Substitutions in a minibinder against copper resistance protein C

The target is copper resistance protein C from Acetobacteraceae: MTSIRKIVASMCLAGNFVLQMADPAYAHAHLNAEIPAADSTGTAPQSLTLGFTEAVVVKLTGVVVTGPKGNVIETGNVSLSDDGKTLTIPLKIDLVPGRYSVTWHALAVDGHKTHGVYGFTVTNR

The starting binder is: SLTPEQREDEAYNFNLFREAGLTEEELERILRMVLGRRGGMTRAEKRVFRRAARRYLRWRAAQQ

In silico complex, binder last:
Amino acid sequence: MTSIRKIVASMCLAGNFVLQMADPAYAHAHLNAEIPAADSTGTAPQSLTLGFTEAVVVKLTGVVVTGPKGNVIETGNVSLSDDGKTLTIPLKIDLVPGRYSVTWHALAVDGHKTHGVYGFTVTNR
Amino acid sequence: SLTPEQREDEAYNFNLFREAGLTEEELERILRMVLGRRGGMTRAEKRVFRRAARRYLRWRAAQQ
């Protein structure tokens, strides 16, 4: 791909699609670490951990977990790390095997908003 | 008047506050945190955020 095509897959026309979508240097809380990791396969976790590049406002940051049958998984009270960048979300049930989806939205303390989605797979030991 | 993008941002923020179920005190605390940061939002962005907050408080009062 010469420059635009691909990958950018996205770079259309606007060859600056990528640049606009990738503006991490000026704020925006991007998800940069998660446990279980995106697209991983493993045993059922007891909690989810989401790490952001910037501190977030916990009351205006949210996570929804959807199970293999499209059902919303009940979660416990979210806790936030002292630096404001890591959420821990307890799971109130044992997850059955299957693919799970995590949809999140965040408000950074600088006022900017982001959102995303990732998945992980639970399997039997 | 607001641009279409600014109207979308106001509506998004309003819904974010409503879905969070913020009390007036919680919203005021968030406003101080977010609007007081140097180098965070532009003056126009701050105005839109305040408009969303004022809209939310009016809506919340009407739900009594």

All structures and binding changes here are predictions rather than measurements, reflecting how a computer model rates each variant's interface.

1. The starting binder is the first template, and changing its Phe17 to Tyr and Gly40 to Ala gives a variant that ranks far worse. In the template, Phe17 in helix 1 rests on target Leu60, while the loop residue Gly40 grazes target Asp110 and His112. The variant cannot be placed reliably on the target. A hydroxyl beside leucine or a methyl in the loop could be responsible.

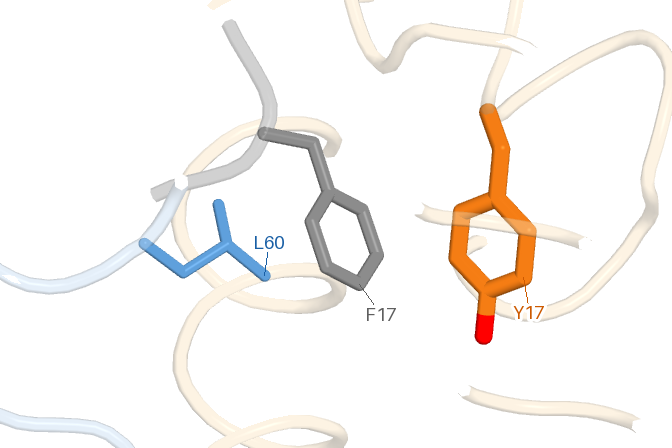
Phe17 to Tyr beside target Leu60, with the old side chain in gray, the new one in orange and the target residue in blue. The close-ups each come from a single predicted structure, whose polar contacts are dashed; the text follows the consensus of the predictions, so the two can differ.

2. With Phe17 to Ser and Leu22 to Val, the binder underperforms in silico by a wide margin. Both original residues lie against target Leu60, and Leu22, in a loop, also meets target Lys59. No dependable complex emerges. Shortening both side chains plausibly strips away the nonpolar cover of this target loop.

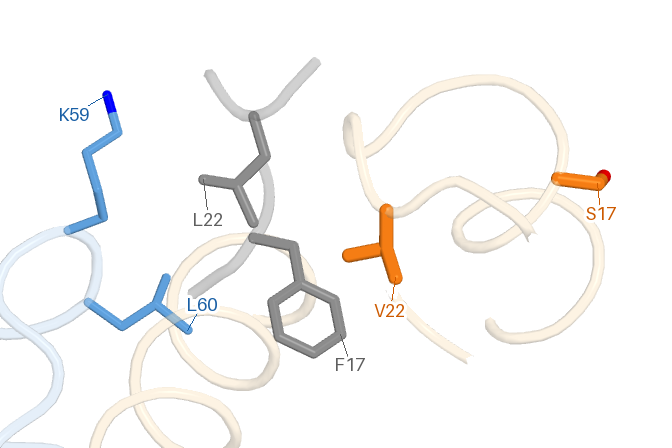
Phe17 to Ser and Leu22 to Val, with target Lys59 and Leu60.

3. Glu26 to Leu and Val34 to Met, both in helix 2, together rank far below the template. Glu26 forms a salt bridge with target Lys59, which leucine cannot do, and Val34 lightly touches target Val57, Leu107 and Val109 through Gly111. The variant's position is uncertain, so lost charge pairing and added bulk both remain possible causes.

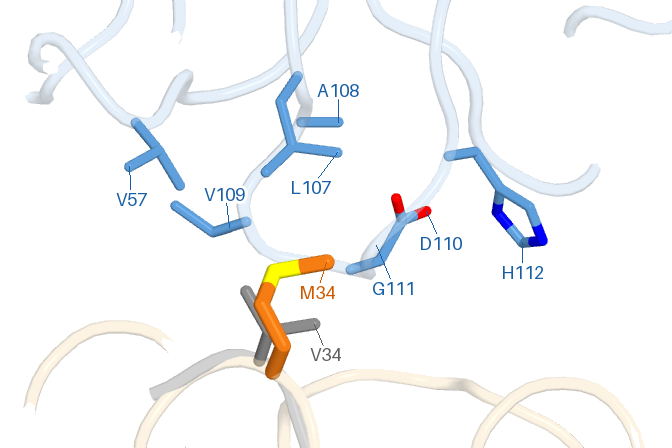
Val34 to Met among target Val57 and Leu107 through His112.

4. On its own, Val34 to Leu ranks far worse. Valine's light contacts around target Leu107 and Val109 might suggest a gap to fill, yet the leucine variant finds no convincing fit. The site seems to suit a compact side chain, which would also agree with the methionine result.

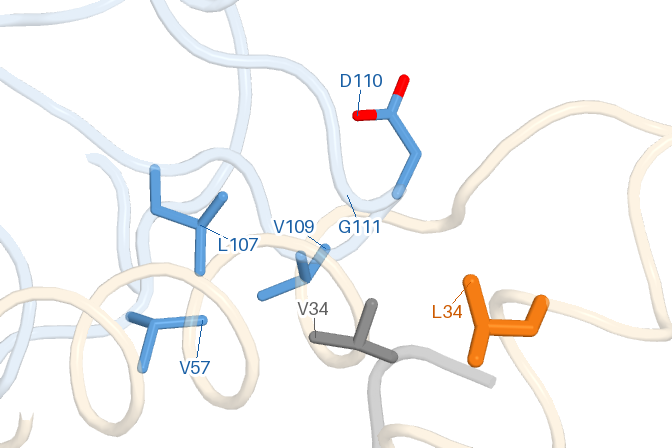
Val34 to Leu near target Val57, Leu107 and Val109 through Gly111.

5. Combining Asn13 to Phe with Ile30 to Asp yields a variant that ranks better and becomes the template. In helix 1, position 13 trades a hydrogen bond to target Lys113 for glancing contact with target Leu107 and Gly111. In helix 2, Ile30 lay against target Val57 and Leu60, whereas Asp30 retains only Val57. These contacts do not explain the gain, and neither substitution can be credited separately.

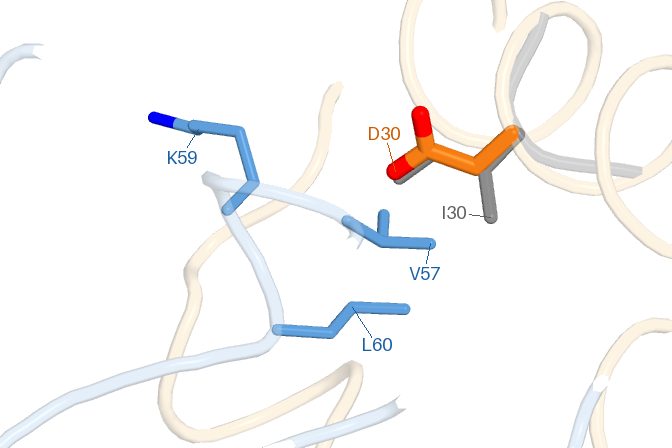
Ile30 to Asp, with target Val57, Lys59 and Leu60.

6. Phe17 to Arg, paired with Ala20 to Ser, ranks much worse than the new template. Phe17 covers target Leu60, and Ala20, further along helix 1, just reaches target Lys59 and Leu60. The variant has no trustworthy placement, perhaps because charged and polar groups are poor partners for the leucine.

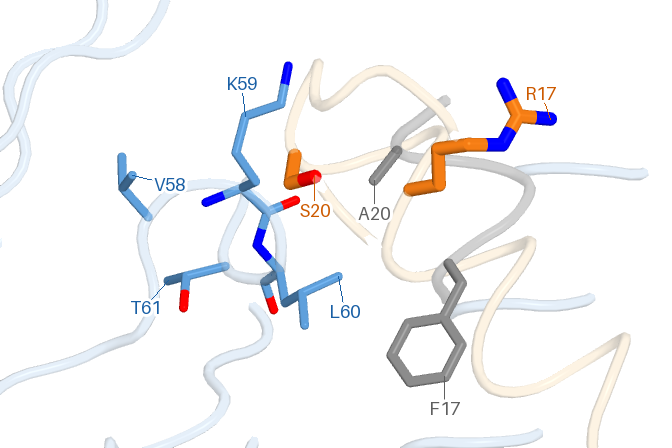
Phe17 to Arg and Ala20 to Ser beside target Val58 through Thr61.

7. Changing Gly40 to Val makes the binder underperform heavily in silico. Glycine sits at the edge of target Asp110 and His112, and with valine the model no longer settles on a complex. The binder's loop may need glycine's backbone freedom or lack room for a branched side chain.

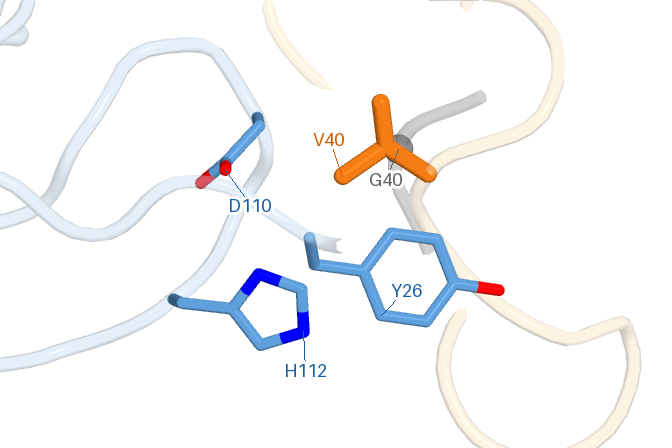
Gly40 to Val near target Tyr26, Asp110 and His112.

8. A variant carrying Glu19 to Asn and Gly40 to Ser ranks worse. Position 19, in helix 1, gives up faint contact with target Ile4 and Val8. Ser40 makes a backbone-to-backbone hydrogen bond with target Asp110, which glycine only skimmed, but binder Met41 loses its own backbone bond to that residue. The exchange may leave the loop less well seated, though Asn19 could also contribute.

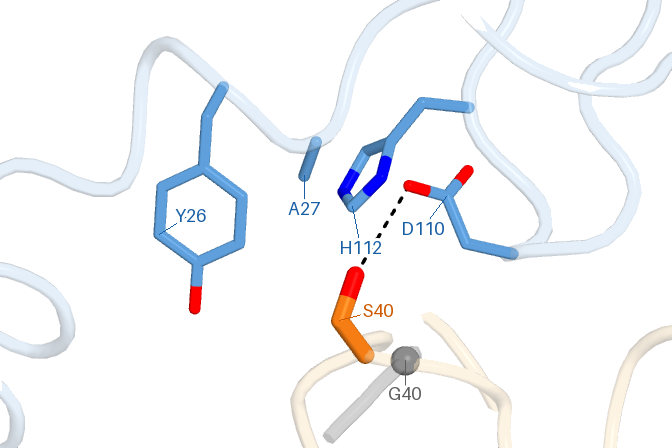
Gly40 to Ser, with target Tyr26, Ala27, Asp110 and His112.

9. Thr42 to Met and Glu45 to His jointly rank far worse. The loop residue Thr42 has no consistent partner on the target, and Glu45 in helix 3 only brushes target His112. Such sparse contacts do not explain why the variant cannot be positioned reliably.

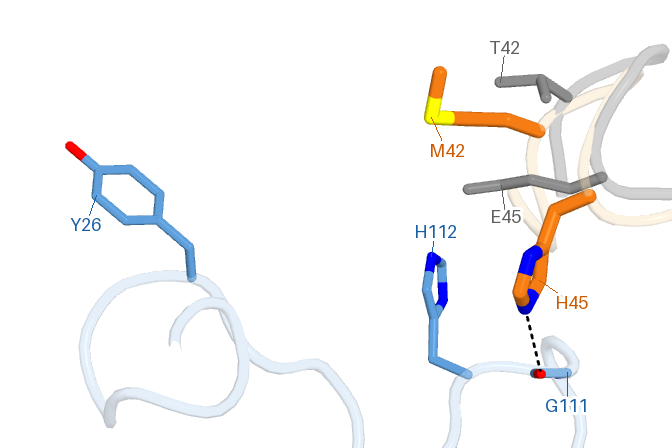
Thr42 to Met and Glu45 to His, with target Tyr26, Gly111 and His112.

10. The single substitution Glu45 to Tyr also ranks far below the template. The ring turns a marginal contact with target His112 into close packing, and binder Asp9 gains packing against target Lys113. However, the backbone bond from binder Met41 to target Asp110 disappears again, suggesting that the seating of this loop matters more than the added contact.

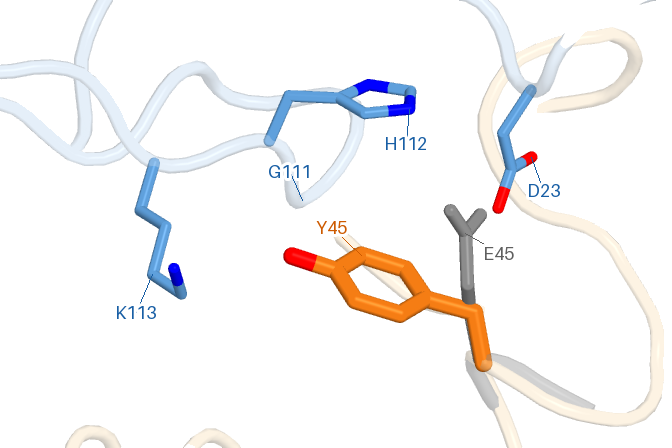
Glu45 to Tyr near target Asp23 and Gly111 through Lys113.

11. With Asp9 to Arg and Tyr12 to Ile in helix 1, the variant underperforms severely in silico. Both original residues engage target Lys113, Asp9 through a salt bridge and Tyr12 by lying against it. The new arrangement is uncertain, but arginine would be expected to repel the lysine, and isoleucine offers no broad ring to support it.

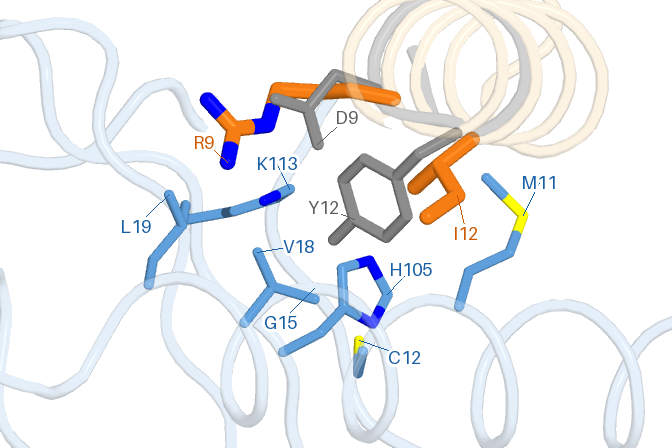
Asp9 to Arg and Tyr12 to Ile, with target residues including His105 and Lys113.

12. Introducing Asn15 to Leu and Phe17 to Leu leaves the binder ranking far worse. Asn15 in helix 1 has no regular target contact, while Phe17 leans on target Leu60. No clear binding mode is predicted. Nonpolar character alone may be insufficient at position 17, although Leu15 could equally be at fault.

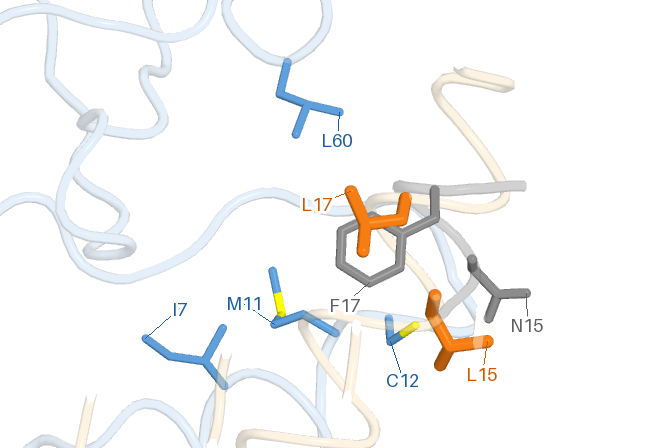
Asn15 to Leu and Phe17 to Leu, with target Ile7, Met11, Cys12 and Leu60.

13. Asp9 to Gln, made alone, ranks much worse. The salt bridge to target Lys113 gives way to a slight touch from the neutral amide. Since glutamine is still polar, the result points to negative charge as the useful property here.

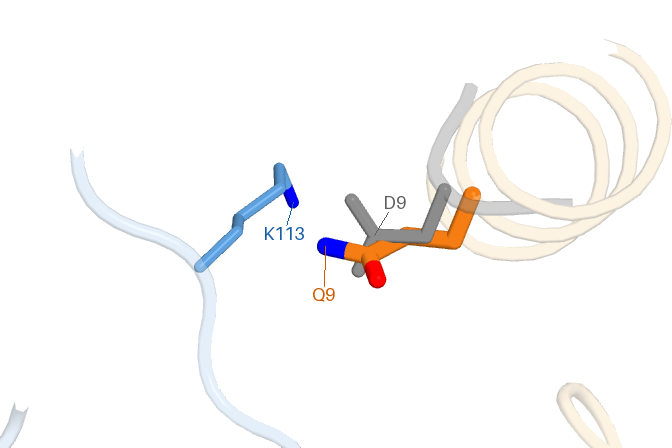
Asp9 to Gln beside target Lys113.

14. The Ala20 to Asp variant greatly underperforms the template in silico. Alanine lies at the fringe of target Lys59 and Leu60, and although aspartate might in principle pair with the lysine, no reliable complex results. A larger, strongly hydrated group may be hard to accommodate next to the leucine.

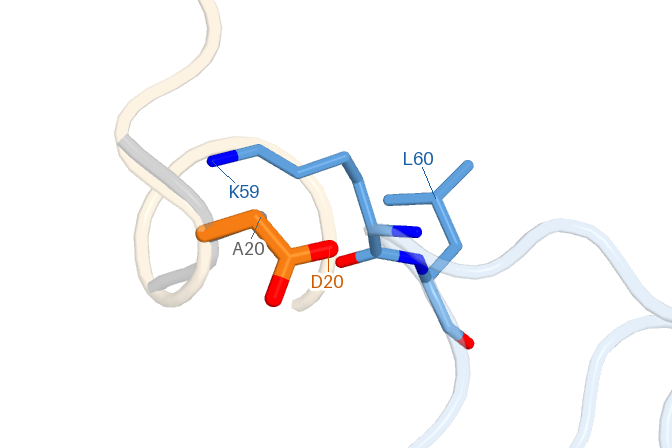
Ala20 to Asp next to target Lys59 and Leu60.

15. Changing Asp30 to Phe ranks far worse. The ring extends contact from target Val57 to Lys59 and Leu60 as well, and binder Val34 now presses on target Gly111. Meanwhile, binder Met41 loses its backbone bond to target Asp110. One reading is that bulk on helix 2 shifts the binder at the expense of the following loop.

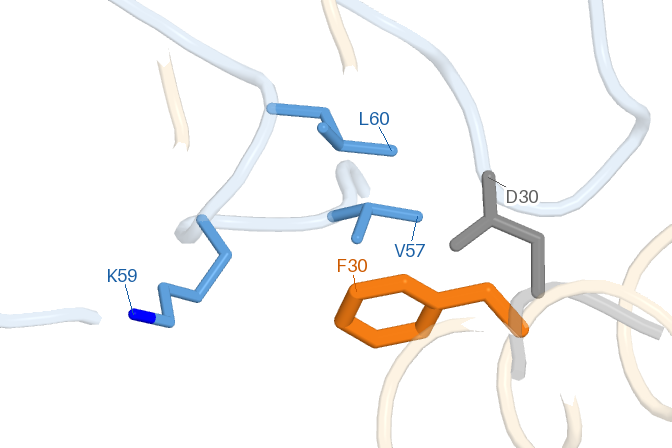
Asp30 to Phe among target Val57, Lys59 and Leu60.

16. The Arg37 to Tyr variant outperforms the template in silico and replaces it, keeping Phe13 and Asp30. Like arginine, tyrosine at this loop position lies against target Val109 and Asp110, and binder Asp30 now also reaches target Leu60. A stiff, uncharged ring may suit the valine better than a flexible, charged chain and help helix 2 settle.

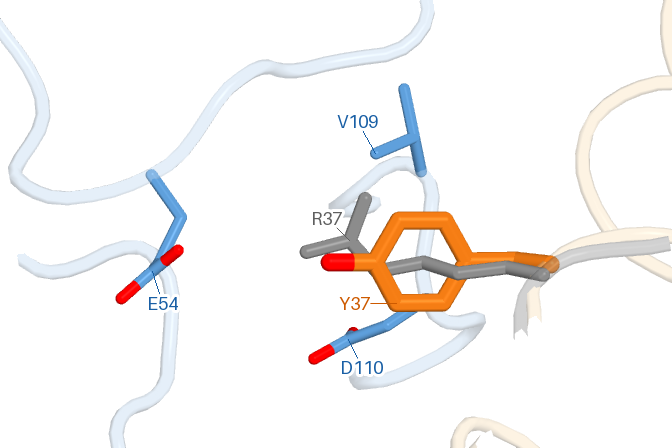
Arg37 to Tyr, with target Glu54, Val109 and Asp110.

17. Together, Glu26 to Arg and Phe49 to Leu rank far below this template. Glu26 pairs with target Lys59, and Phe49 in helix 3 sits against target Leu107. The variant's placement is unresolved. Reversing the charge, removing the ring or both could account for the drop.

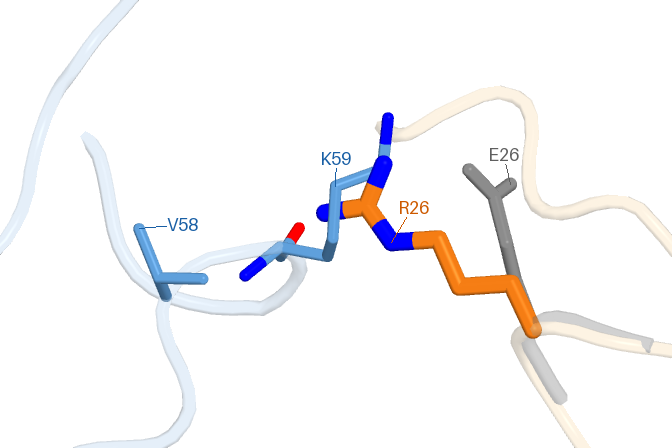
Glu26 to Arg near target Val58 and Lys59.

18. With Ala20 to Asn, the binder ranks much worse. Asparagine presses on target Leu60, which alanine only grazed, but binder Leu16 loses its packing against target Leu107. Along with the serine and aspartate variants, this suggests that a small nonpolar residue here lets helix 1 lie close to the target.

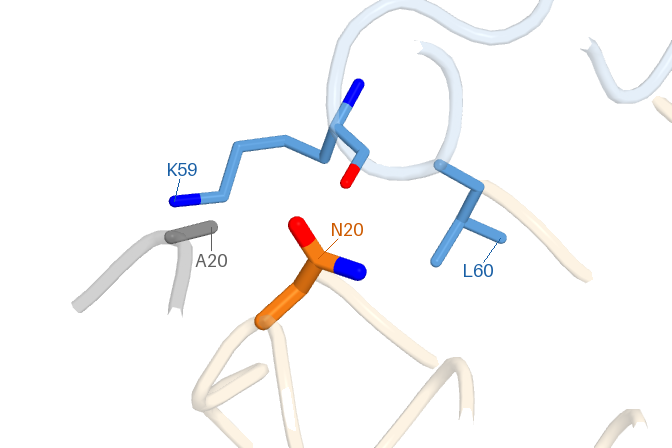
Ala20 to Asn beside target Lys59 and Leu60.

The best design overall is variant 16, which carries Asn13 to Phe, Ile30 to Asp and Arg37 to Tyr. It ranks far better than the starting binder, and its interface is predicted with confidence.

Its sequence is: SLTPEQREDEAYFFNLFREAGLTEEELERDLRMVLGYRGGMTRAEKRVFRRAARRYLRWRAAQQ

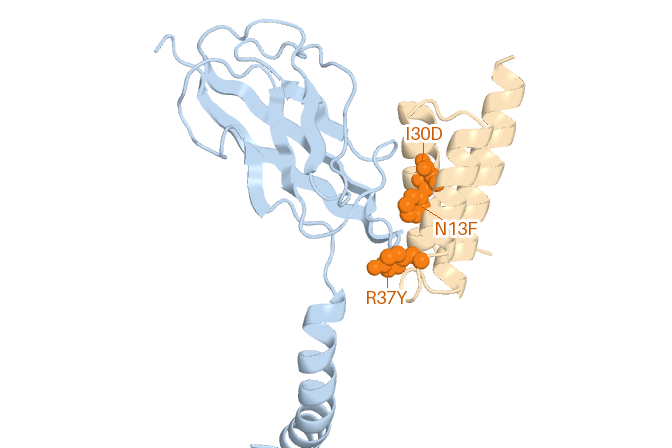
The whole final complex, with the target in pale blue, the binder in pale orange and the substituted side chains Phe13, Asp30 and Tyr37 as orange spheres.

The predictions favor a binder that covers the target's nonpolar side chains and offers an acidic partner to Lys59 and Lys113. Binder Leu16, Phe17 and Leu22 gather around target Leu60. Leu16 also reaches target His105 and shares target Leu107 with binder Phe49. Binder Asp9 pairs with target Lys113, which is also flanked by the binder's Tyr12 and Phe13 rings, while binder Glu26 pairs with target Lys59. The case for an acid at position 9 is the most direct. Every variant altering Tyr12, Phe17, Leu22, Glu26 or Phe49 ranks far worse, but each includes a second substitution.

At the target's Val109 to Gly111 segment, the favored design places binder Met33 and an aromatic Tyr37 against Val109. Binder Met41 rests on target Gly111 and forms a backbone hydrogen bond with target Asp110, and the variants seen to lose that bond all rank lower.

The predictions also favor keeping compact residues in the binder: Ala20, Val34 and Gly40, and aspartate over phenylalanine at position 30, against target Val57 and Leu60. They argue against enlarging these residues, placing a ring at position 45 or removing the acids that face the lysines. On this target, a light contact need not mean spare room, and added packing can come with the loss of an interaction elsewhere.